# A nanobody against a phage tail assembly chaperone

The target is a phage tail assembly chaperone from the Pseudomonas syringae group.

Target sequence: MKTQKGHWYAHIQTARVVWIFTQADLPEFNENDIEVIDVTSLAPRPQVGWVVIDGVLEPPPDQSVVELAAVERVWRDGQLTATQWLTGRHRDEIDLGDVLTLTADQYVELLTFRKALRDWPQGAQFPYATHRPSPPDWMAAQAL

Starting nanobody, numbered sequentially rather than by antibody convention: EVQLVESGGGLVQAGGSLRLSCVASGINISDRPMAWYRQPPGNERDWVATIHGDLIFYADSVKGRFTVSRDNAKNTLYLQMNSLEPEDTATYYCWDRAYDIWGQGTLVTVSS

Modelled complex:
Amino acid sequence: MKTQKGHWYAHIQTARVVWIFTQADLPEFNENDIEVIDVTSLAPRPQVGWVVIDGVLEPPPDQSVVELAAVERVWRDGQLTATQWLTGRHRDEIDLGDVLTLTADQYVELLTFRKALRDWPQGAQFPYATHRPSPPDWMAAQAL
Amino acid sequence: EVQLVESGGGLVQAGGSLRLSCVASGINISDRPMAWYRQPPGNERDWVATIHGDLIFYADSVKGRFTVSRDNAKNTLYLQMNSLEPEDTATYYCWDRAYDIWGQGTLVTVSS
Repeated sequence: MKTQKGHWYAHIQTARVVWIFTQADLPEFNENDIEVIDVTSLAPRPQVGWVVIDGVLEPPPDQSVVELAAVERVWRDGQLTATQWLTGRHRDEIDLGDVLTLTADQYVELLTFRKALRDWPQGAQFPYATHRPSPPDWMAAQAL
Repeated sequence: EVQLVESGGGLVQAGGSLRLSCVASGINISDRPMAWYRQPPGNERDWVATIHGDLIFYADSVKGRFTVSRDNAKNTLYLQMNSLEPEDTATYYCWDRAYDIWGQGTLVTVSS
């Protein structure tokens, strides 16, 4: 395919714009080797980093949302690490026949919270911290 | 100051090889779109090759004979020219699109 003078083109790789180019940059290319969209008539003109969704070029997600997502994954991992010992203790107490520190209902609540933590990045409200999974009320009273 | 300086041109027999260098200063050429153009005597500049990231594109007339490479540590773009033909005689230029700058060019003469 030959490019046209006065036209603008977007090179698409993995559903993202990786390059915006003109005829002077690339006078010709093989359509089988790279995916290219003529963006001459689009307003605003697409930029590197834009994404293809259902055949339409859209601006990328807000960079601050990407940063929030990284923070929320770190928080979620920390919660899973901090609560792991509670599941371990409950299982040990069962195996030893000891008096259980958590009731059966509390243990179910613990597992439910830990499942919500694992699923947090897949939720519709991720990565906004006001929508974090809430721990069971009894966890705040648990002595360490 | 941003500058591109080509070198490595000269006189070579048909079938021979040359390697051209384009040394950049004032800019880092890593991942920048850059091109090689050539101007045959008495003719307009013709596109030879373009590099962007890891992708390299060639004009049909040079495909299989010319190879572009980049040495980021030396801030240098190369054009390896093999199986040279008299029709390859031209002044060769490197070009940086973002600054719209050209080197001074290096003359390649291929004798029959």

All structures and binding effects described here are predicted by computation, not measured in a laboratory.

## CDR2 positions 56 and 57

The first mutant changes the nanobody's isoleucine 56 to lysine and ranks lower than the starting design, which remains the reference. The model places neither confidently on the target, so contacts cannot explain the difference.

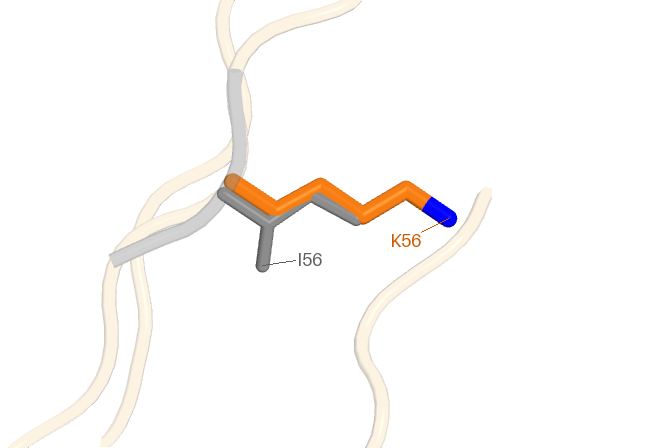
Isoleucine 56 to lysine, with the old side chain gray and the new one orange; target residues, blue in these close-ups, are too distant to appear. In every panel, a dashed line is a polar contact in that particular model; the description keeps to bonds found in a majority of the models.

Changing the neighboring phenylalanine 57 to tyrosine is predicted to strengthen binding greatly, and this mutant becomes the reference. A well-defined complex now emerges. Tyr57 lies against the target's His11, Trp19, Leu26 and Ile34 and forms a hydrogen bond with His11. Tyrosine differs from phenylalanine only by a hydroxyl, which probably fixes the ring in this largely hydrophobic patch.

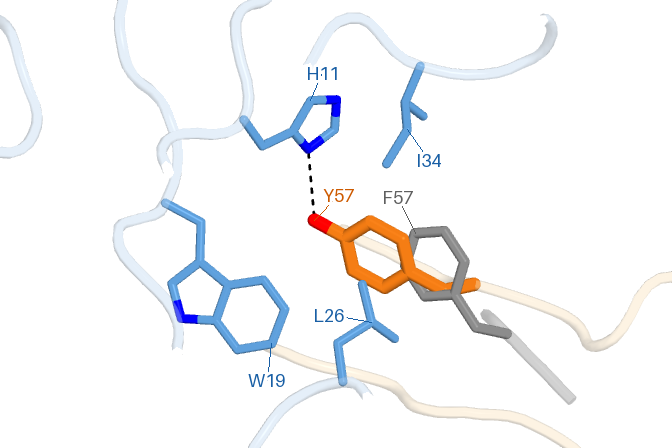
Phenylalanine 57 to tyrosine, with target His11, Trp19, Leu26 and Ile34.

## CDR1, CDR3 and the surface around target Trp19

In CDR1, proline 33 to phenylalanine ranks far lower than the reference. Proline only grazes the target's Trp19, whereas phenylalanine presses against both Trp19 and Asp25. Meanwhile, the nanobody's Arg97 loses its packing against Asp25, suggesting that the ring gains its contacts at a neighbor's expense.

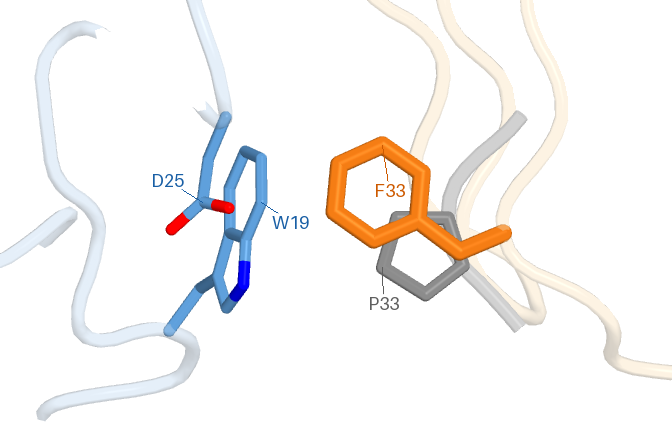
Proline 33 to phenylalanine, with target Trp19 and Asp25.

With alanine 98 to glutamate, in CDR3, the nanobody is more likely to bind, by the model, and the mutation is carried forward. Neither side chain touches the target consistently. The nanobody's Thr50 gains contact with target Leu26, so the benefit may be indirect.

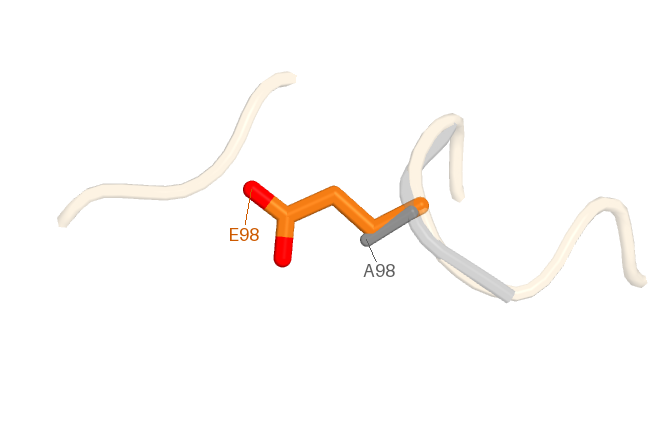
Alanine 98 to glutamate, with no target residue near enough to draw.

Combining arginine 32 to asparagine, proline 33 to valine and histidine 52 to phenylalanine is predicted to weaken binding. Position 32 makes no lasting contact in either form, and positions 33 and 52 still meet the target's Trp19. Phenylalanine cannot keep the hydrogen bond from His52 to Trp19, but no single mutation can be blamed.

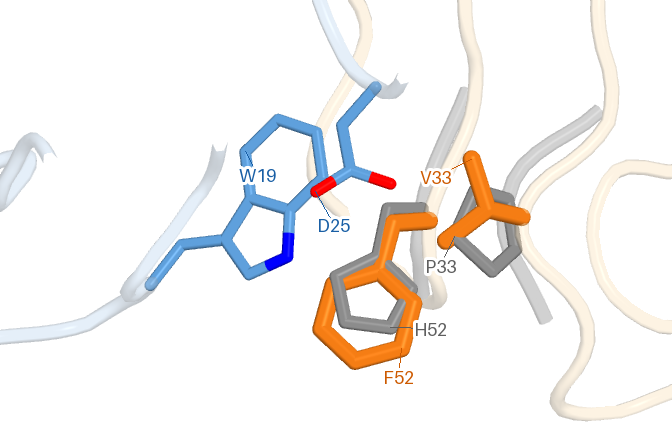
Proline 33 to valine and histidine 52 to phenylalanine, with target Trp19 and Asp25.

## The CDR2 face and its neighbors

A mutant carrying histidine 52 to arginine, aspartate 54 to threonine and tyrosine 57 to phenylalanine ranks far lower. The model no longer finds a reliable arrangement for the complex. Asp54 had no stable contact, but His52 and Tyr57 were hydrogen-bonded to the target's Trp19 and His11, respectively. Replacing both together plausibly explains the loss.

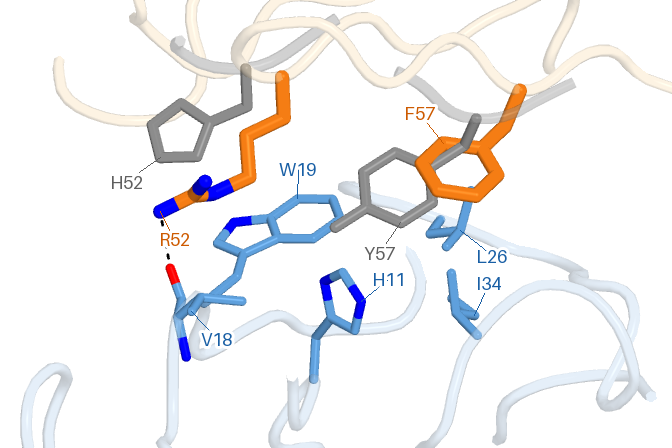
Histidine 52 to arginine and tyrosine 57 to phenylalanine, with target His11, Val18, Trp19, Leu26 and Ile34.

Tyrosine 57 to glutamate sharply weakens predicted binding. Glutamate keeps contact with the target's Leu26 and reaches Phe29 and the Asn30 backbone, but leaves His11, Trp19 and Ile34. Its negative charge also sits near the target's Asp33, and the nanobody's Asp60 loses its hydrogen bond to target Asn30. A carboxylate seems ill suited to a hydrophobic site with an acidic edge.

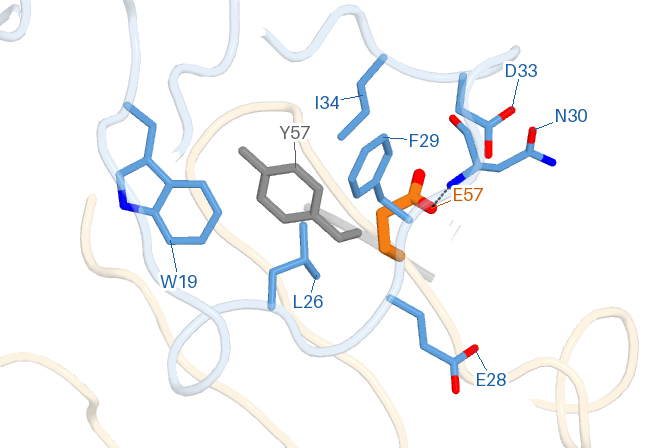
Tyrosine 57 to glutamate, with target Trp19, Leu26, Glu28, Phe29, Asn30, Asp33 and Ile34.

Together, threonine 50 to alanine, histidine 52 to phenylalanine and leucine 55 to phenylalanine make binding much less likely, by the model. Ala50 hardly reaches the target's Leu26, and Phe52 lacks the hydrogen bond to Trp19. Phe55 keeps Val18 but trades Trp19 for His11 and Gln13, while the nanobody's Pro33 also loses Trp19. Poorer coverage of that tryptophan may contribute, though the mutations' effects cannot be separated.

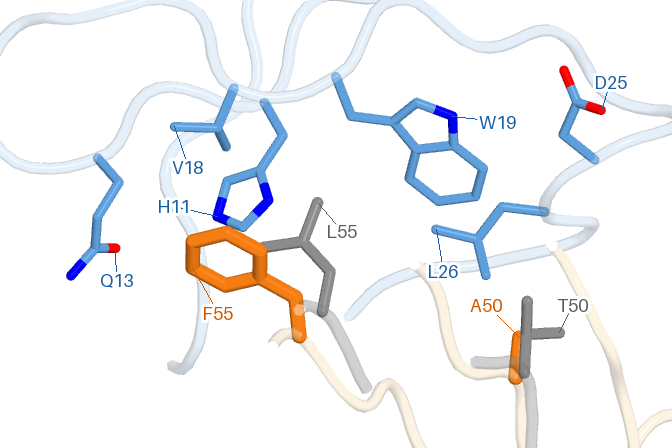
Leucine 55 to phenylalanine and threonine 50 to alanine, with target His11, Gln13, Val18, Trp19, Asp25 and Leu26.

The combination of proline 33 to valine, histidine 52 to alanine and isoleucine 56 to lysine ranks higher and becomes the reference. Val33 and Ala52 both rest against the target's Trp19, while position 56 stays out of regular contact. The hydrogen bond from His52 is therefore dispensable here. Compact side chains may suit the broad tryptophan ring, but no mutation earns individual credit: Val33 and Lys56 have each appeared in a lower-ranking mutant.

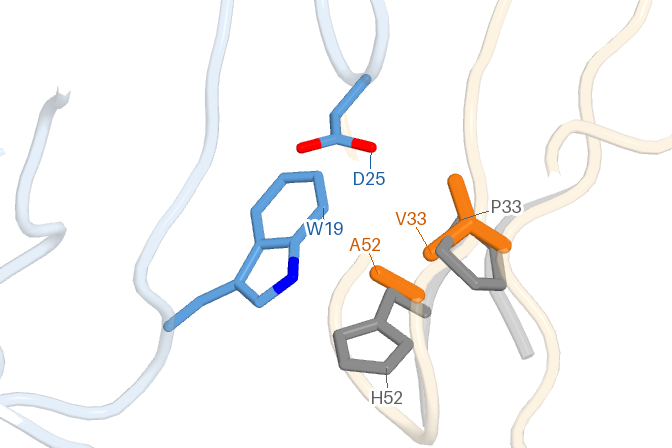
Proline 33 to valine and histidine 52 to alanine, with target Trp19 and Asp25.

Introducing valine 33 to methionine, threonine 50 to phenylalanine and alanine 52 to tryptophan greatly weakens predicted binding. The original residues fit against the target's Trp19 and Leu26, whereas the mutant cannot be positioned with confidence. Every replacement is larger, so crowding is a reasonable inference.

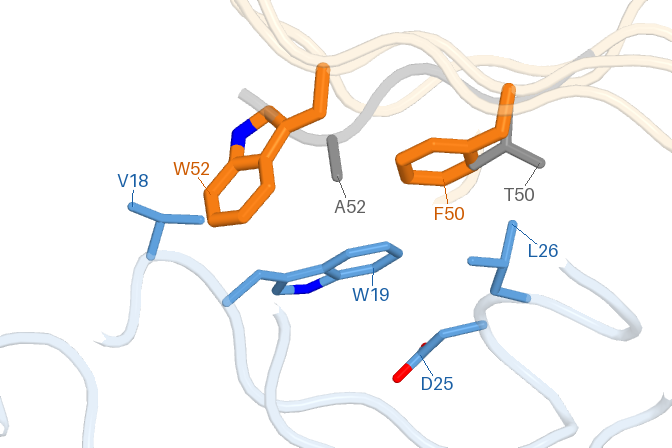
Threonine 50 to phenylalanine and alanine 52 to tryptophan, with target Val18, Trp19, Asp25 and Leu26.

Valine 33 to tyrosine, on its own, ranks far below the reference. Tyrosine still meets the target's Trp19, but the nanobody shifts. Its Thr50 leaves target Leu26, and its Asp60 loses the hydrogen bond to target Asn30. The ring apparently fits only by disturbing the wider interface.

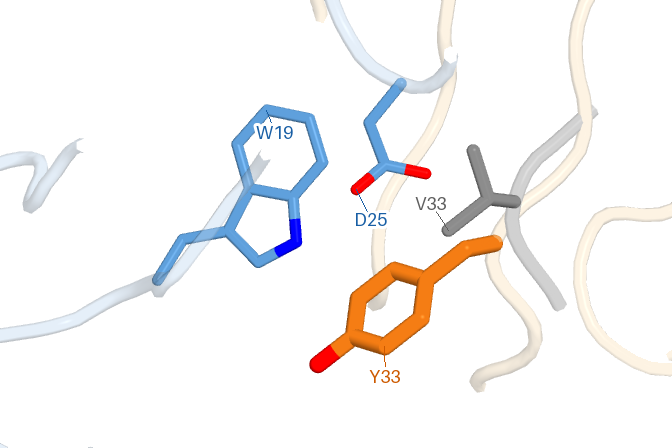
Valine 33 to tyrosine, with target Trp19 and Asp25.

Reverting tyrosine 57 to phenylalanine makes the nanobody far less likely to bind, by the model. The ring still touches the target's His11, Trp19, Leu26 and Ile34, but the hydrogen bond to His11 disappears. Elsewhere, new bonds to the backbone of target Ala24 and Asp25 accompany lost contacts at Val18 and Asn30. This mutant isolates the hydroxyl and supports its role as an anchor.

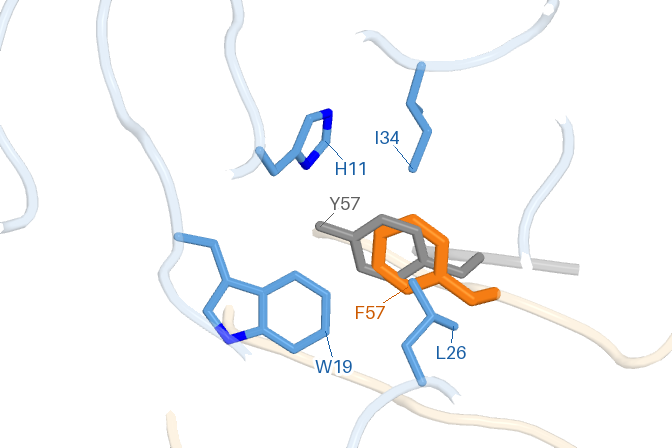
Tyrosine 57 to phenylalanine, with target His11, Trp19, Leu26 and Ile34.

A large fall in rank follows threonine 50 to methionine, alanine 52 to leucine and tyrosine 57 to threonine. The modelled complex becomes uncertain. Threonine is probably too short to span the target's His11, Trp19, Leu26 and Ile34 as tyrosine does, and the larger residues at 50 and 52 may add crowding.

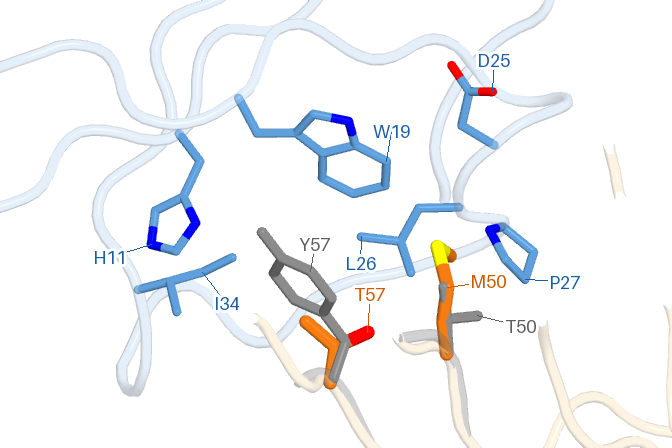
Tyrosine 57 to threonine and threonine 50 to methionine, laid onto the reference pose, with target His11, Trp19, Asp25, Leu26, Pro27 and Ile34.

## Around the target's acidic loop

In CDR3, arginine 97 to tryptophan is predicted to weaken binding severely. Arg97 forms a salt bridge with the target's Asp25, lies against Ala24 and hydrogen-bonds to the Ala24 backbone. Tryptophan is bulky and uncharged, so it cannot supply the salt bridge, and the model settles on no dependable placement.

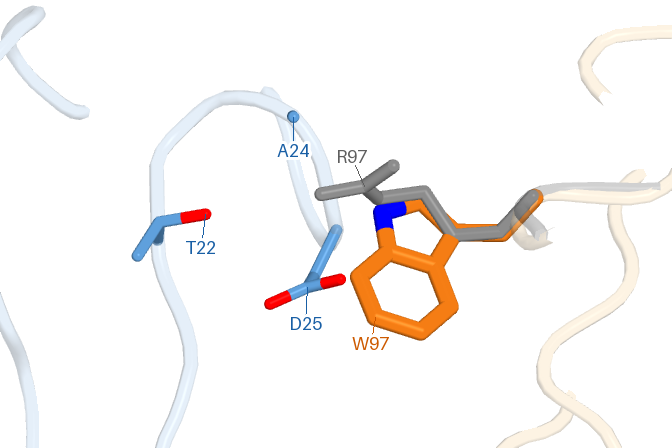
Arginine 97 to tryptophan, laid onto the reference pose, with target Thr22, Ala24 and Asp25.

Valine 33 to phenylalanine ranks much lower. The ring keeps the contact with target Trp19 and extends to Asp25, with no notable change elsewhere. Contacts alone do not explain the drop, although a nonpolar ring beside a carboxylate may be unfavorable.

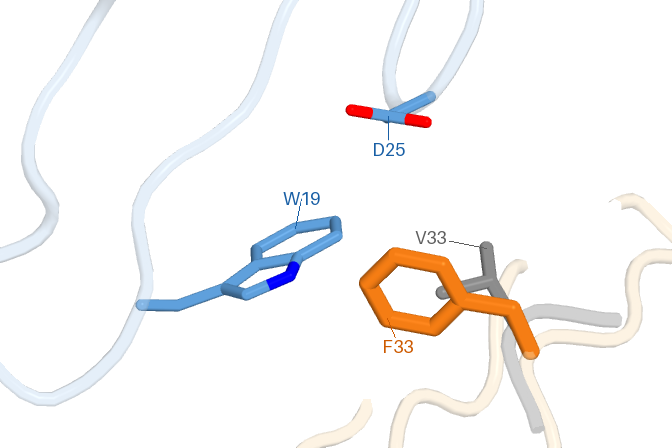
Valine 33 to phenylalanine, with target Trp19 and Asp25.

For arginine 97 to lysine, the model predicts weaker binding, though less drastically than for tryptophan. Lysine preserves the salt bridge to target Asp25 but gives up both the packing and the backbone hydrogen bond at Ala24. The nanobody's Thr50 also loses target Leu26. Charge seems to do part of the work, with arginine's branched guanidinium group supplying the additional reach and hydrogen bonding.

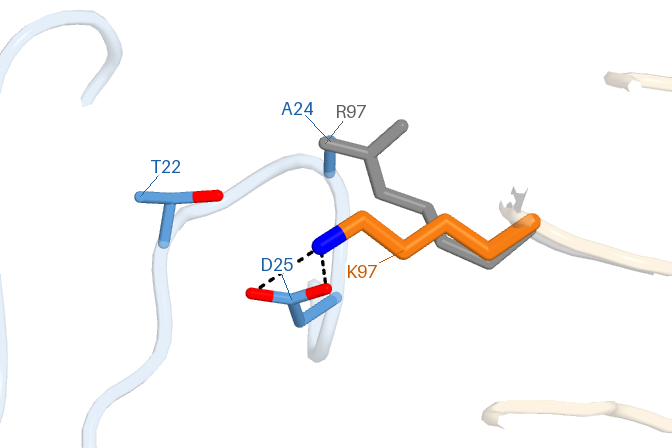
Arginine 97 to lysine, with target Thr22, Ala24 and Asp25.

Valine 33 to arginine also ranks lower. Arginine stays against the target's Trp19 and adds a salt bridge to Asp25. That attraction may explain why it costs less than the aromatic replacements, yet it apparently cannot repay the cost of accommodating a long side chain.

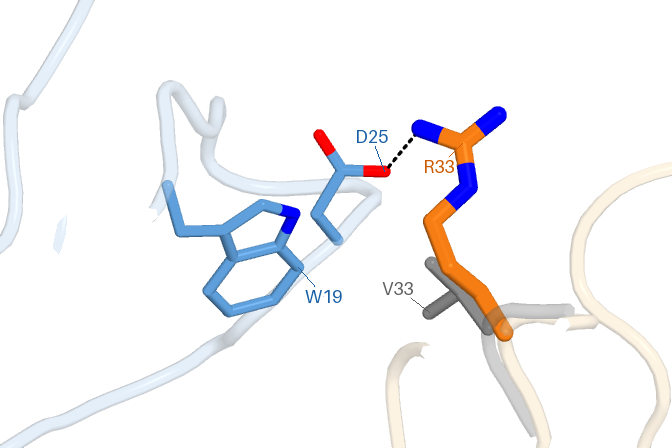
Valine 33 to arginine, with target Trp19 and Asp25.

With tyrosine 57 to glutamine, binding is much less likely, by the model. Glutamine touches the target's Phe29 and Ile34 and bonds to the Asn30 backbone, abandoning His11, Trp19 and Leu26. The nanobody shifts, and its Leu55 and Arg97 lose target Val18 and the Ala24 backbone bond, respectively. Since glutamine is neutral, charge repulsion is unlikely to be the whole explanation for the glutamate result.

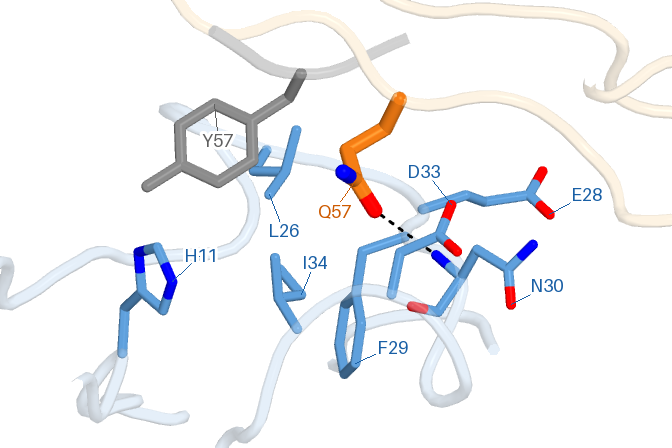
Tyrosine 57 to glutamine, with target His11, Leu26, Glu28, Phe29, Asn30, Asp33 and Ile34.

## What the target asks of a binder

The best design carries proline 33 to valine, histidine 52 to alanine, isoleucine 56 to lysine, phenylalanine 57 to tyrosine and alanine 98 to glutamate. It ranks far higher than the start, and its interface is confidently predicted.

Final sequence: EVQLVESGGGLVQAGGSLRLSCVASGINISDRVMAWYRQPPGNERDWVATIAGDLKYYADSVKGRFTVSRDNAKNTLYLQMNSLEPEDTATYYCWDREYDIWGQGTLVTVSS

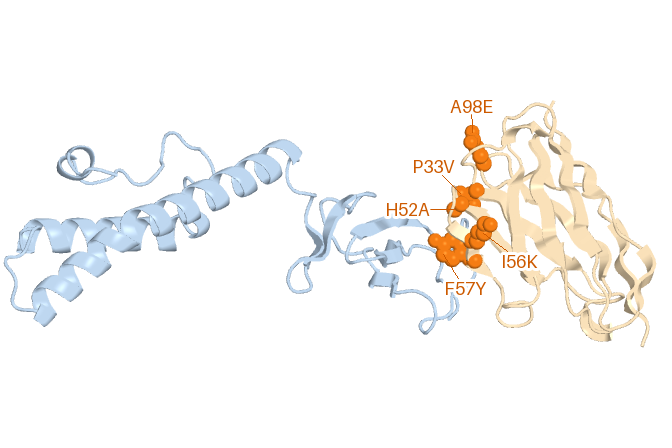
The final complex, with the target pale blue, the nanobody pale orange and side chains that differ from the start as orange spheres.

The predictions favor tyrosine at nanobody position 57, combining a ring for the target's hydrophobic patch with a hydrogen bond to His11. They favor arginine at 97, engaging both target Asp25 and the Ala24 backbone.

Around the target's Trp19 and Leu26, they favor modest side chains: Val33, Thr50 and Ala52, with Leu55 covering target Val18 and Trp19. The evidence at 50, 52 and 55 comes only from combined mutations. Lys56 and Glu98 are retained without persistent target contacts.

The framework contributes too, although these positions are untested. Trp47 lies against target Leu26, Pro27 and Glu28. Asp60 hydrogen-bonds to target Asn30 despite the nearby negative charge of target Asp33, which forms a salt bridge with the nanobody's Lys63.

The predictions argue against bulky residues at nanobody position 33, against enlarging 50 and 52 together, and against giving up the ring or hydroxyl of Tyr57 or the guanidinium group of Arg97.